Nanobody mutations against a Frankiaceae plasmid stabilization system protein

The target is a plasmid stabilization system protein from Frankiaceae, or possibly one domain of it.

Target sequence: MARYTIRWVTYAEQQRDTLPSESRHDLEALLNRLINDPRRQGTYDKRTELWRTVFGYGLLTYSIEDRWVTITVLRATWIG

Starting nanobody, the first reference (numbered sequentially along the chain): QVQLVEYGGGSVQAGGYLRLSCVASGSVSSIDIAGWYRQAPGKERELVASILSSGRSRYADSVKGRFTISRDNAKNTVYLQMNSLKPEDTAVYYCAAIIAGLSPEAYWGQGTQVTVSS

All structures and binding outcomes here are computed predictions, with no experiment behind them.

Step 1. Ser57→Asp changes a CDR2 residue whose backbone hydrogen-bonds to the target's Tyr57. For binding to the target, the mutation is predicted to be roughly neutral, and the reference stays. A backbone bond need not depend on the side chain, but the variant has no reliable pose, so the bond's survival is uncertain.

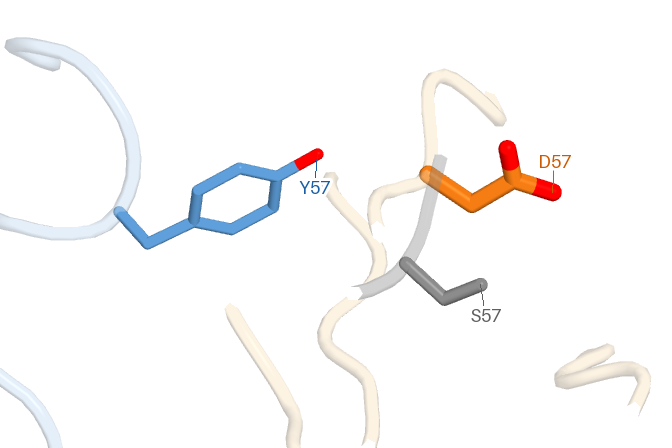
Ser57→Asp beside target Tyr57, with the old side chain in gray, the new one in orange and the target in blue. These views use one predicted model apiece and draw its polar contacts as dashes; only those that persist from model to model count as bonds in the text.

Step 2. Ser50→Val and Ile51→Val in CDR2 come with Ile99→Val in CDR3. Ser50 rests against target Tyr57, Ile51 grazes it, and Ile99 has no consistent contact. When introduced together, these mutations are predicted to impair binding and are dropped. No dependable pose emerges. A branched valine may crowd Tyr57 where serine fits, though any of the three could be responsible.

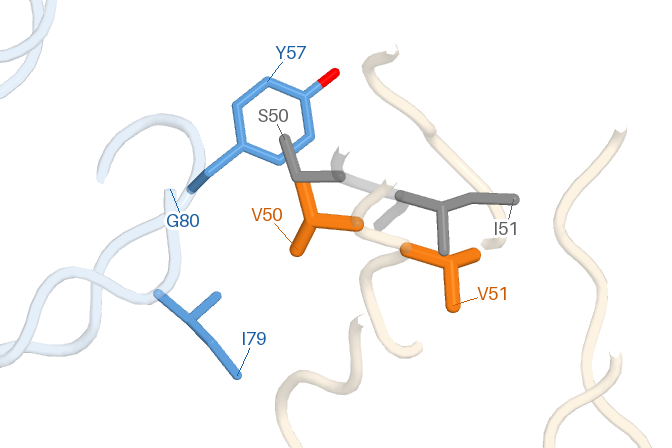
Ser50→Val and Ile51→Val with target Tyr57, Ile79 and Gly80.

Step 3. Ala97→Pro sits at the base of CDR3, where the alanine just brushes target Ile79. The short version: likely worse predicted binding, so alanine stays. The variant cannot be placed with confidence. Proline lacks a backbone NH and restricts the chain, which may disturb the start of the loop.

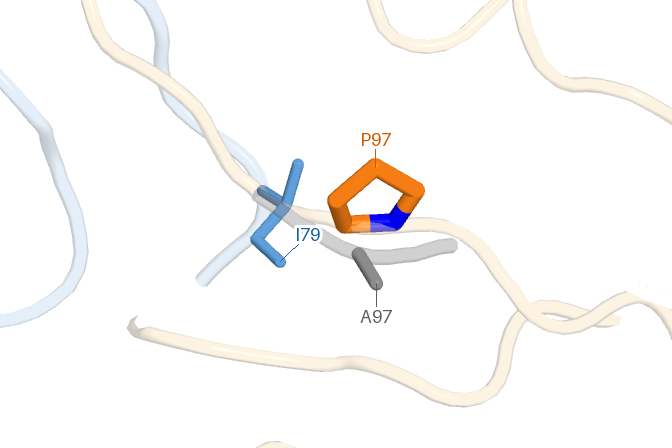
Ala97→Pro near target Ile79, with the variant laid onto the reference pose.

Step 4. Ile33→Leu alters a CDR1 side chain nestled against target Val54, Tyr57, Gly58 and Ile79. The mutation seems to hurt modelled binding and is not kept. Its pose is uncertain. Leucine is as large and hydrophobic as isoleucine but branches farther from the backbone, so shape probably matters here.

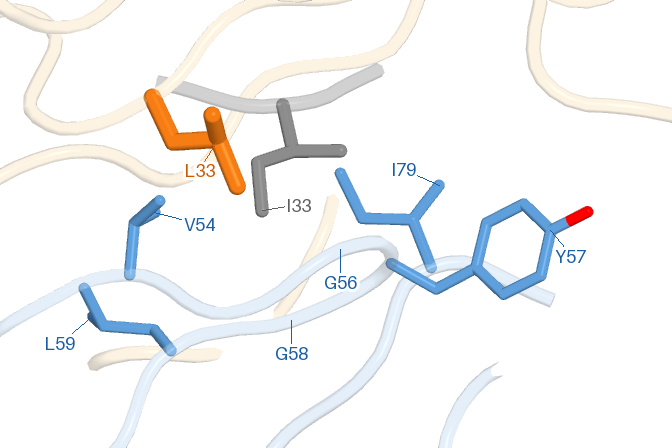
Ile33→Leu among target Val54, Gly56, Tyr57, Gly58, Leu59 and Ile79.

Step 5. Asp32→Lys in CDR1 is paired with Glu105→Tyr in CDR3. Asp32 forms a salt bridge with target Arg52, while Glu105 forms one with target Arg75 and hydrogen-bonds to target Tyr11. With both mutations, the complex is expected to form less readily, and neither is kept. There is no trustworthy pose. Removing both acids and putting a positive charge near Arg52 is a plausible cause.

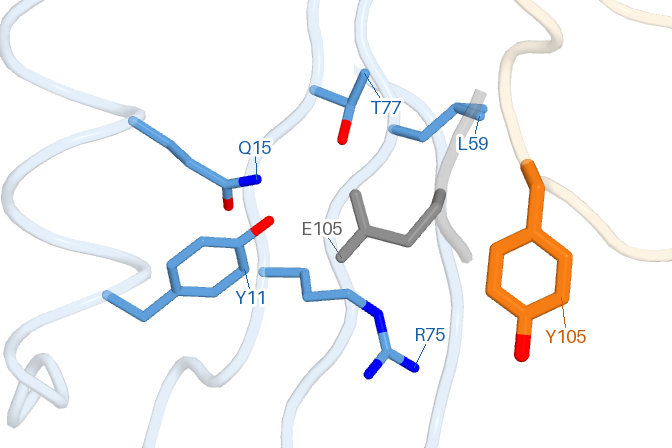
Glu105→Tyr with target Tyr11, Gln15, Leu59, Arg75 and Thr77.

Step 6. Ser103→Ile and Glu105→Tyr both lie in CDR3. Ser103 makes no lasting contact, and Glu105 holds target Tyr11 and Arg75. For predicted binding, the pair is about neutral, leaving the reference unchanged. The pose shifts: Ile103 lies against Arg75, which Tyr105 only grazes. Binder Leu47 and Trp108 pick up target Tyr57 and Gly80 respectively, while binder Ile33 loses that tyrosine. The new packing may simply offset the lost contacts.

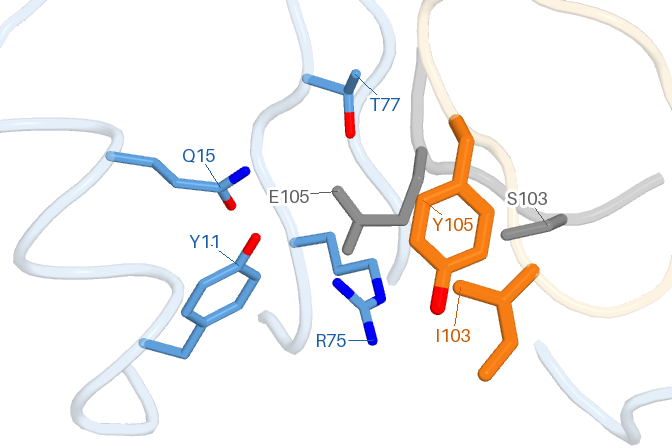
Ser103→Ile and Glu105→Tyr with target Tyr11, Gln15, Arg75 and Thr77.

Step 7. Ile33→Val comes with Pro104→Leu in CDR3. Ile33 touches target Val54, Tyr57, Gly58 and Ile79, while Pro104 leans on target Arg75 and makes a backbone hydrogen bond to target Thr77. In this binder, the mutations have no clear effect on predicted binding and are set aside. Val33 retains Tyr57 and Ile79, and Leu104 switches to target Thr48, Arg52 and Thr61. Gains and losses appear to balance.

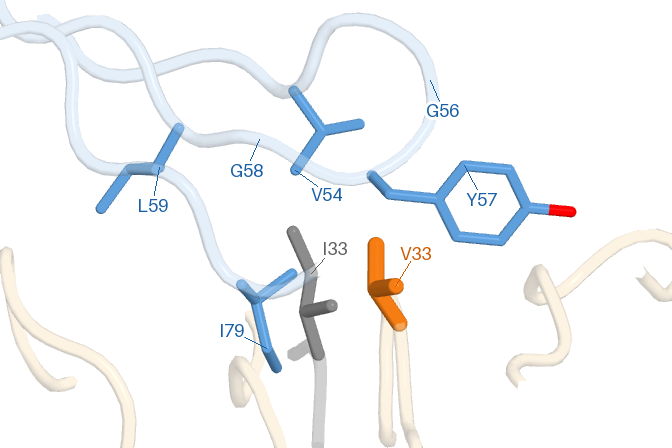
Ile33→Val among target Val54, Gly56, Tyr57, Gly58, Leu59 and Ile79.

Step 8. Ser57→Phe puts an aromatic ring on the CDR2 residue that bonds through its backbone to target Tyr57. In short, the prediction is worse binding, and serine stays. The model gives no firm pose. Since the smaller aspartate was about neutral, the ring's bulk or hydrophobicity may be the problem.

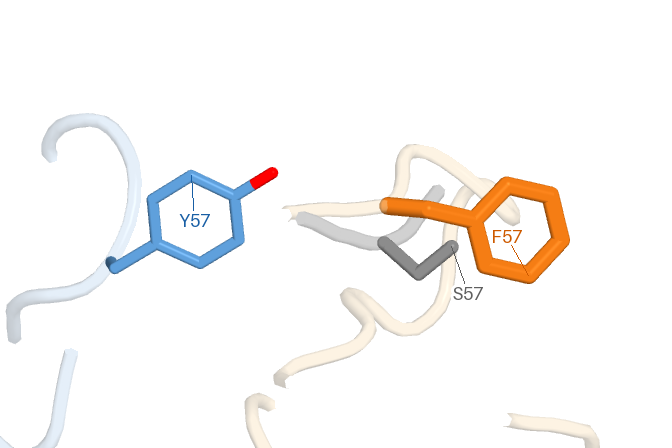
Ser57→Phe beside target Tyr57.

Step 9. Ile33→Tyr is combined with Glu105→Tyr. The isoleucine sits among target Val54, Tyr57, Gly58 and Ile79, and the glutamate binds target Tyr11 and Arg75. The combination seems to hurt computed binding and is discarded. The pose is unresolved. Tyr105 was tolerated alongside Ile103, so suspicion falls on a ring too large for position 33, although this step does not isolate it.

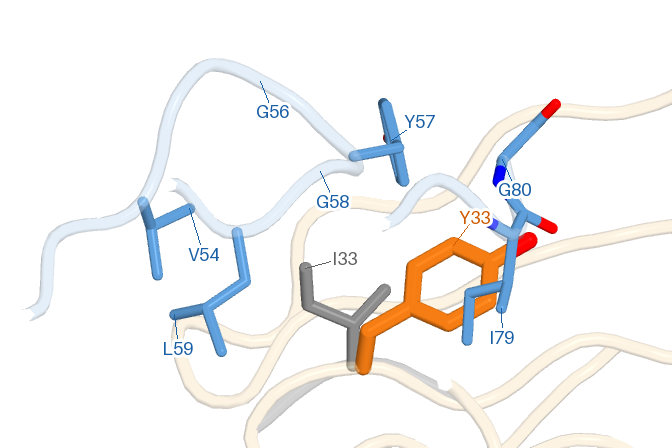
Ile33→Tyr, laid onto the reference pose, with target Val54, Gly56, Tyr57, Gly58, Leu59, Ile79 and Gly80.

Step 10. Ile33→Val joins Ser103→Ile and Ala106→Phe in CDR3. Ile33 contacts target Val54, Tyr57, Gly58 and Ile79, Ser103 has no steady partner, and Ala106 skims target Thr77 and Ile79. With these mutations, the complex is predicted to form more readily, and the variant becomes the reference. The pose shifts. Val33 holds Tyr57 and Ile79, Ile103 meets target Asp45 and Arg52, and Phe106 settles against target Trp78 and Ile79. Binder Glu105 moves its salt bridge from target Arg75 to Arg52, while binder Tyr37 and Ile98 stop packing against Ile79. Covering the target's hydrophobic end with a ring is a plausible gain, but the credit belongs to the set.

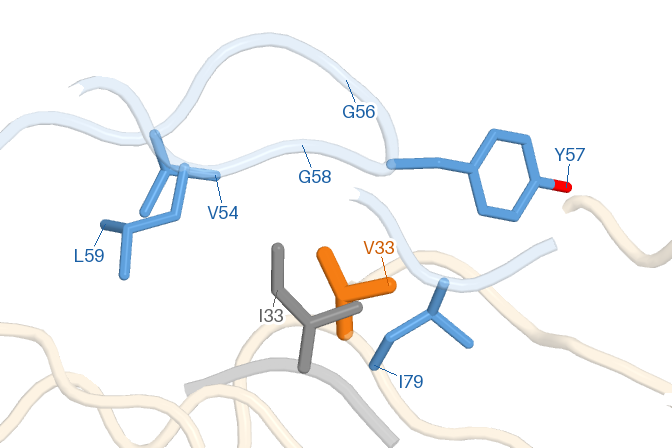
Ile33→Val with target Val54, Gly56, Tyr57, Gly58, Leu59 and Ile79.

Step 11. Ala97→Leu enlarges the CDR3 residue that lightly touches target Ile79. For binding, it is predicted to be detrimental and is not kept. Leu97 still only brushes Ile79, and binder Ile98 regains its packing there. These contacts do not explain the loss, but with proline also faring worse, the position seems to prefer alanine.

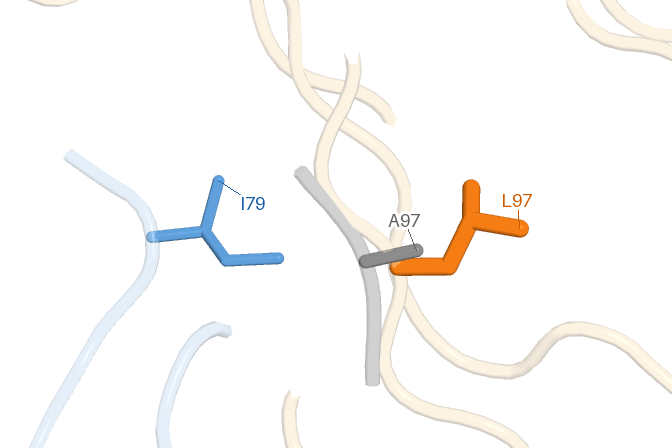
Ala97→Leu near target Ile79.

Step 12. Pro104→Leu is tried alone, with the proline now resting on target Thr43 and Arg52. When introduced into this reference, it greatly improves predicted binding and is carried forward. Leu104 spreads across target Arg52, Thr53, Val54 and Leu59, and binder Glu105 adds packing against Arg52. Leucine probably covers nonpolar strand surface beyond proline's reach, and it has a backbone NH to offer. In step 7, paired with Val33, it lay elsewhere and brought no net gain, so its value seems to depend on how CDR3 is seated.

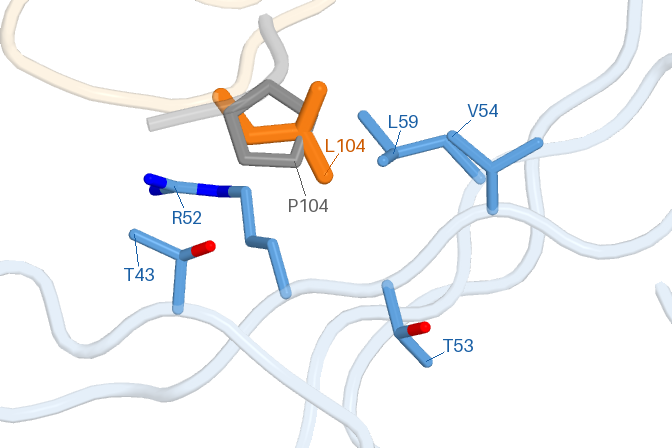
Pro104→Leu against target Thr43, Arg52, Thr53, Val54 and Leu59.

Step 13. Ser50→Asp and Leu52→Pro in CDR2 come with Ala96→Lys at the base of CDR3. Binder Ser50 and Leu52 both lie against target Tyr57, and Ala96 grazes target Ile79. The short version: likely much worse predicted binding, and all three are dropped. No convincing pose remains. Charges beside hydrophobic target residues, or a proline distorting CDR2, could each account for this.

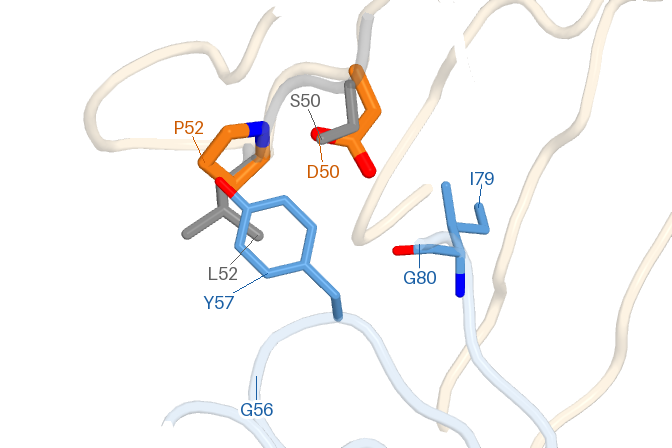
Ser50→Asp and Leu52→Pro, laid onto the reference pose, with target Gly56, Tyr57, Ile79 and Gly80.

Step 14. Gly35→Asn in CDR1 is paired with Ser50→Asn. Gly35 lies just within reach of target Ile79, and Ser50 touches target Tyr57. The pair seems to hurt modelled binding badly, so the reference stands. The pose is again unreliable. Every replacement of Ser50 has been larger and has fared worse, suggesting limited room, though none was tested alone.

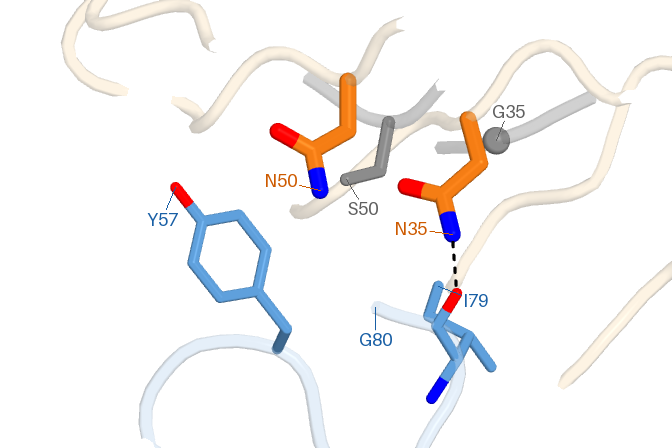
Gly35→Asn and Ser50→Asn with target Tyr57, Ile79 and Gly80.

Step 15. Ala100→Lys and Glu105→Tyr both change CDR3. Ala100 has no regular contact, while Glu105 lies against target Arg52 and forms a salt bridge with it. With the pair, the complex is expected to form more readily, and this becomes the reference. Lys100 only grazes target Thr43, and Tyr105 packs against Arg52. Binder Leu104 adds Thr43, and binder Phe106 adds target Thr77. An aromatic ring against arginine may stand in for the salt bridge, but neither mutation is isolated, and Tyr105 brought no gain in earlier combinations.

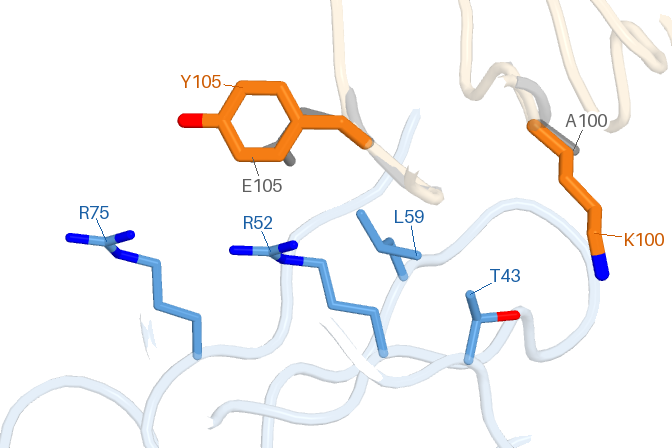
Ala100→Lys and Glu105→Tyr with target Thr43, Arg52, Leu59 and Arg75.

Step 16. Leu104→Ile comes with Phe106→Asp. Leu104 covers target Thr43, Arg52, Thr53, Val54 and Leu59, with a backbone hydrogen bond to Arg52, while Phe106 covers target Thr77, Trp78 and Ile79. For binding, the pair is predicted to be strongly detrimental and is dropped. The variant has no credible pose. A carboxylate is a poor match for Trp78 and Ile79, and isoleucine's branching may also fit the strand less well.

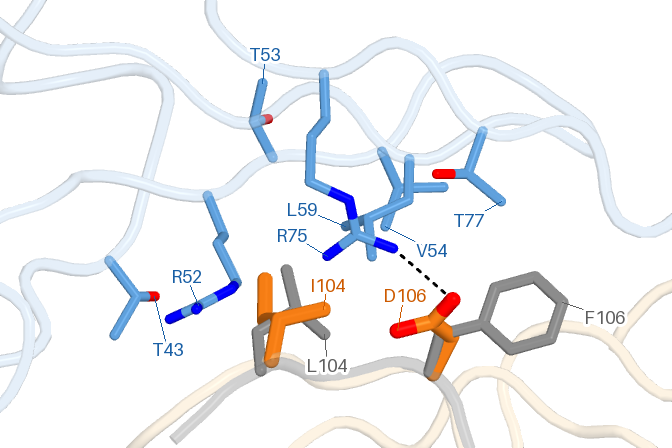
Leu104→Ile and Phe106→Asp with target Thr43, Arg52, Thr53, Val54, Leu59, Arg75 and Thr77.

The best design is the reference from step 15, carrying Ile33→Val, Ala100→Lys, Ser103→Ile, Pro104→Leu, Glu105→Tyr and Ala106→Phe. Its interface is modelled with confidence, and its predicted binding is far better than the starting nanobody's.

Final sequence: QVQLVEYGGGSVQAGGYLRLSCVASGSVSSIDVAGWYRQAPGKERELVASILSSGRSRYADSVKGRFTISRDNAKNTVYLQMNSLKPEDTAVYYCAAIIKGLILYFYWGQGTQVTVSS

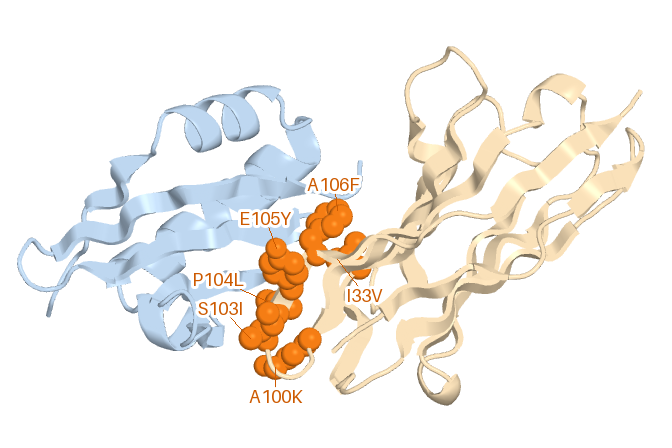
The final complex, with the target in pale blue, the binder in pale orange and side chains that differ from the start as orange spheres.

Against this target, the predictions favor a hydrophobic and aromatic CDR3. The clearest preference is for leucine at binder position 104, covering target Arg52 to Val54 and Leu59. Around it, though never tested singly, binder Ile103 meets target Asp45, Tyr105 lies on target Arg52, and Phe106 covers target Thr77 to Ile79. Binder Ile98 adds packing on target Gly58 and Leu59.

Target Tyr57 and the chain end form the other anchor. The predictions favor a compact, beta-branched residue at binder position 33, between Tyr57 and Ile79. Binder Ser50, Leu52 and Arg58 surround Tyr57, with Arg58 also forming a salt bridge to target Glu22, while framework Tyr37 and Leu47 hold the target's Ile79–Gly80 end.

The predictions disfavor leucine at binder position 33, phenylalanine at 57, and proline or leucine at 97. On weaker evidence from combined mutations, they also argue against tyrosine at 33, larger residues at 35 and 50, proline at 52, isoleucine at 104, lysine at 32 or 96, and aspartate at 106.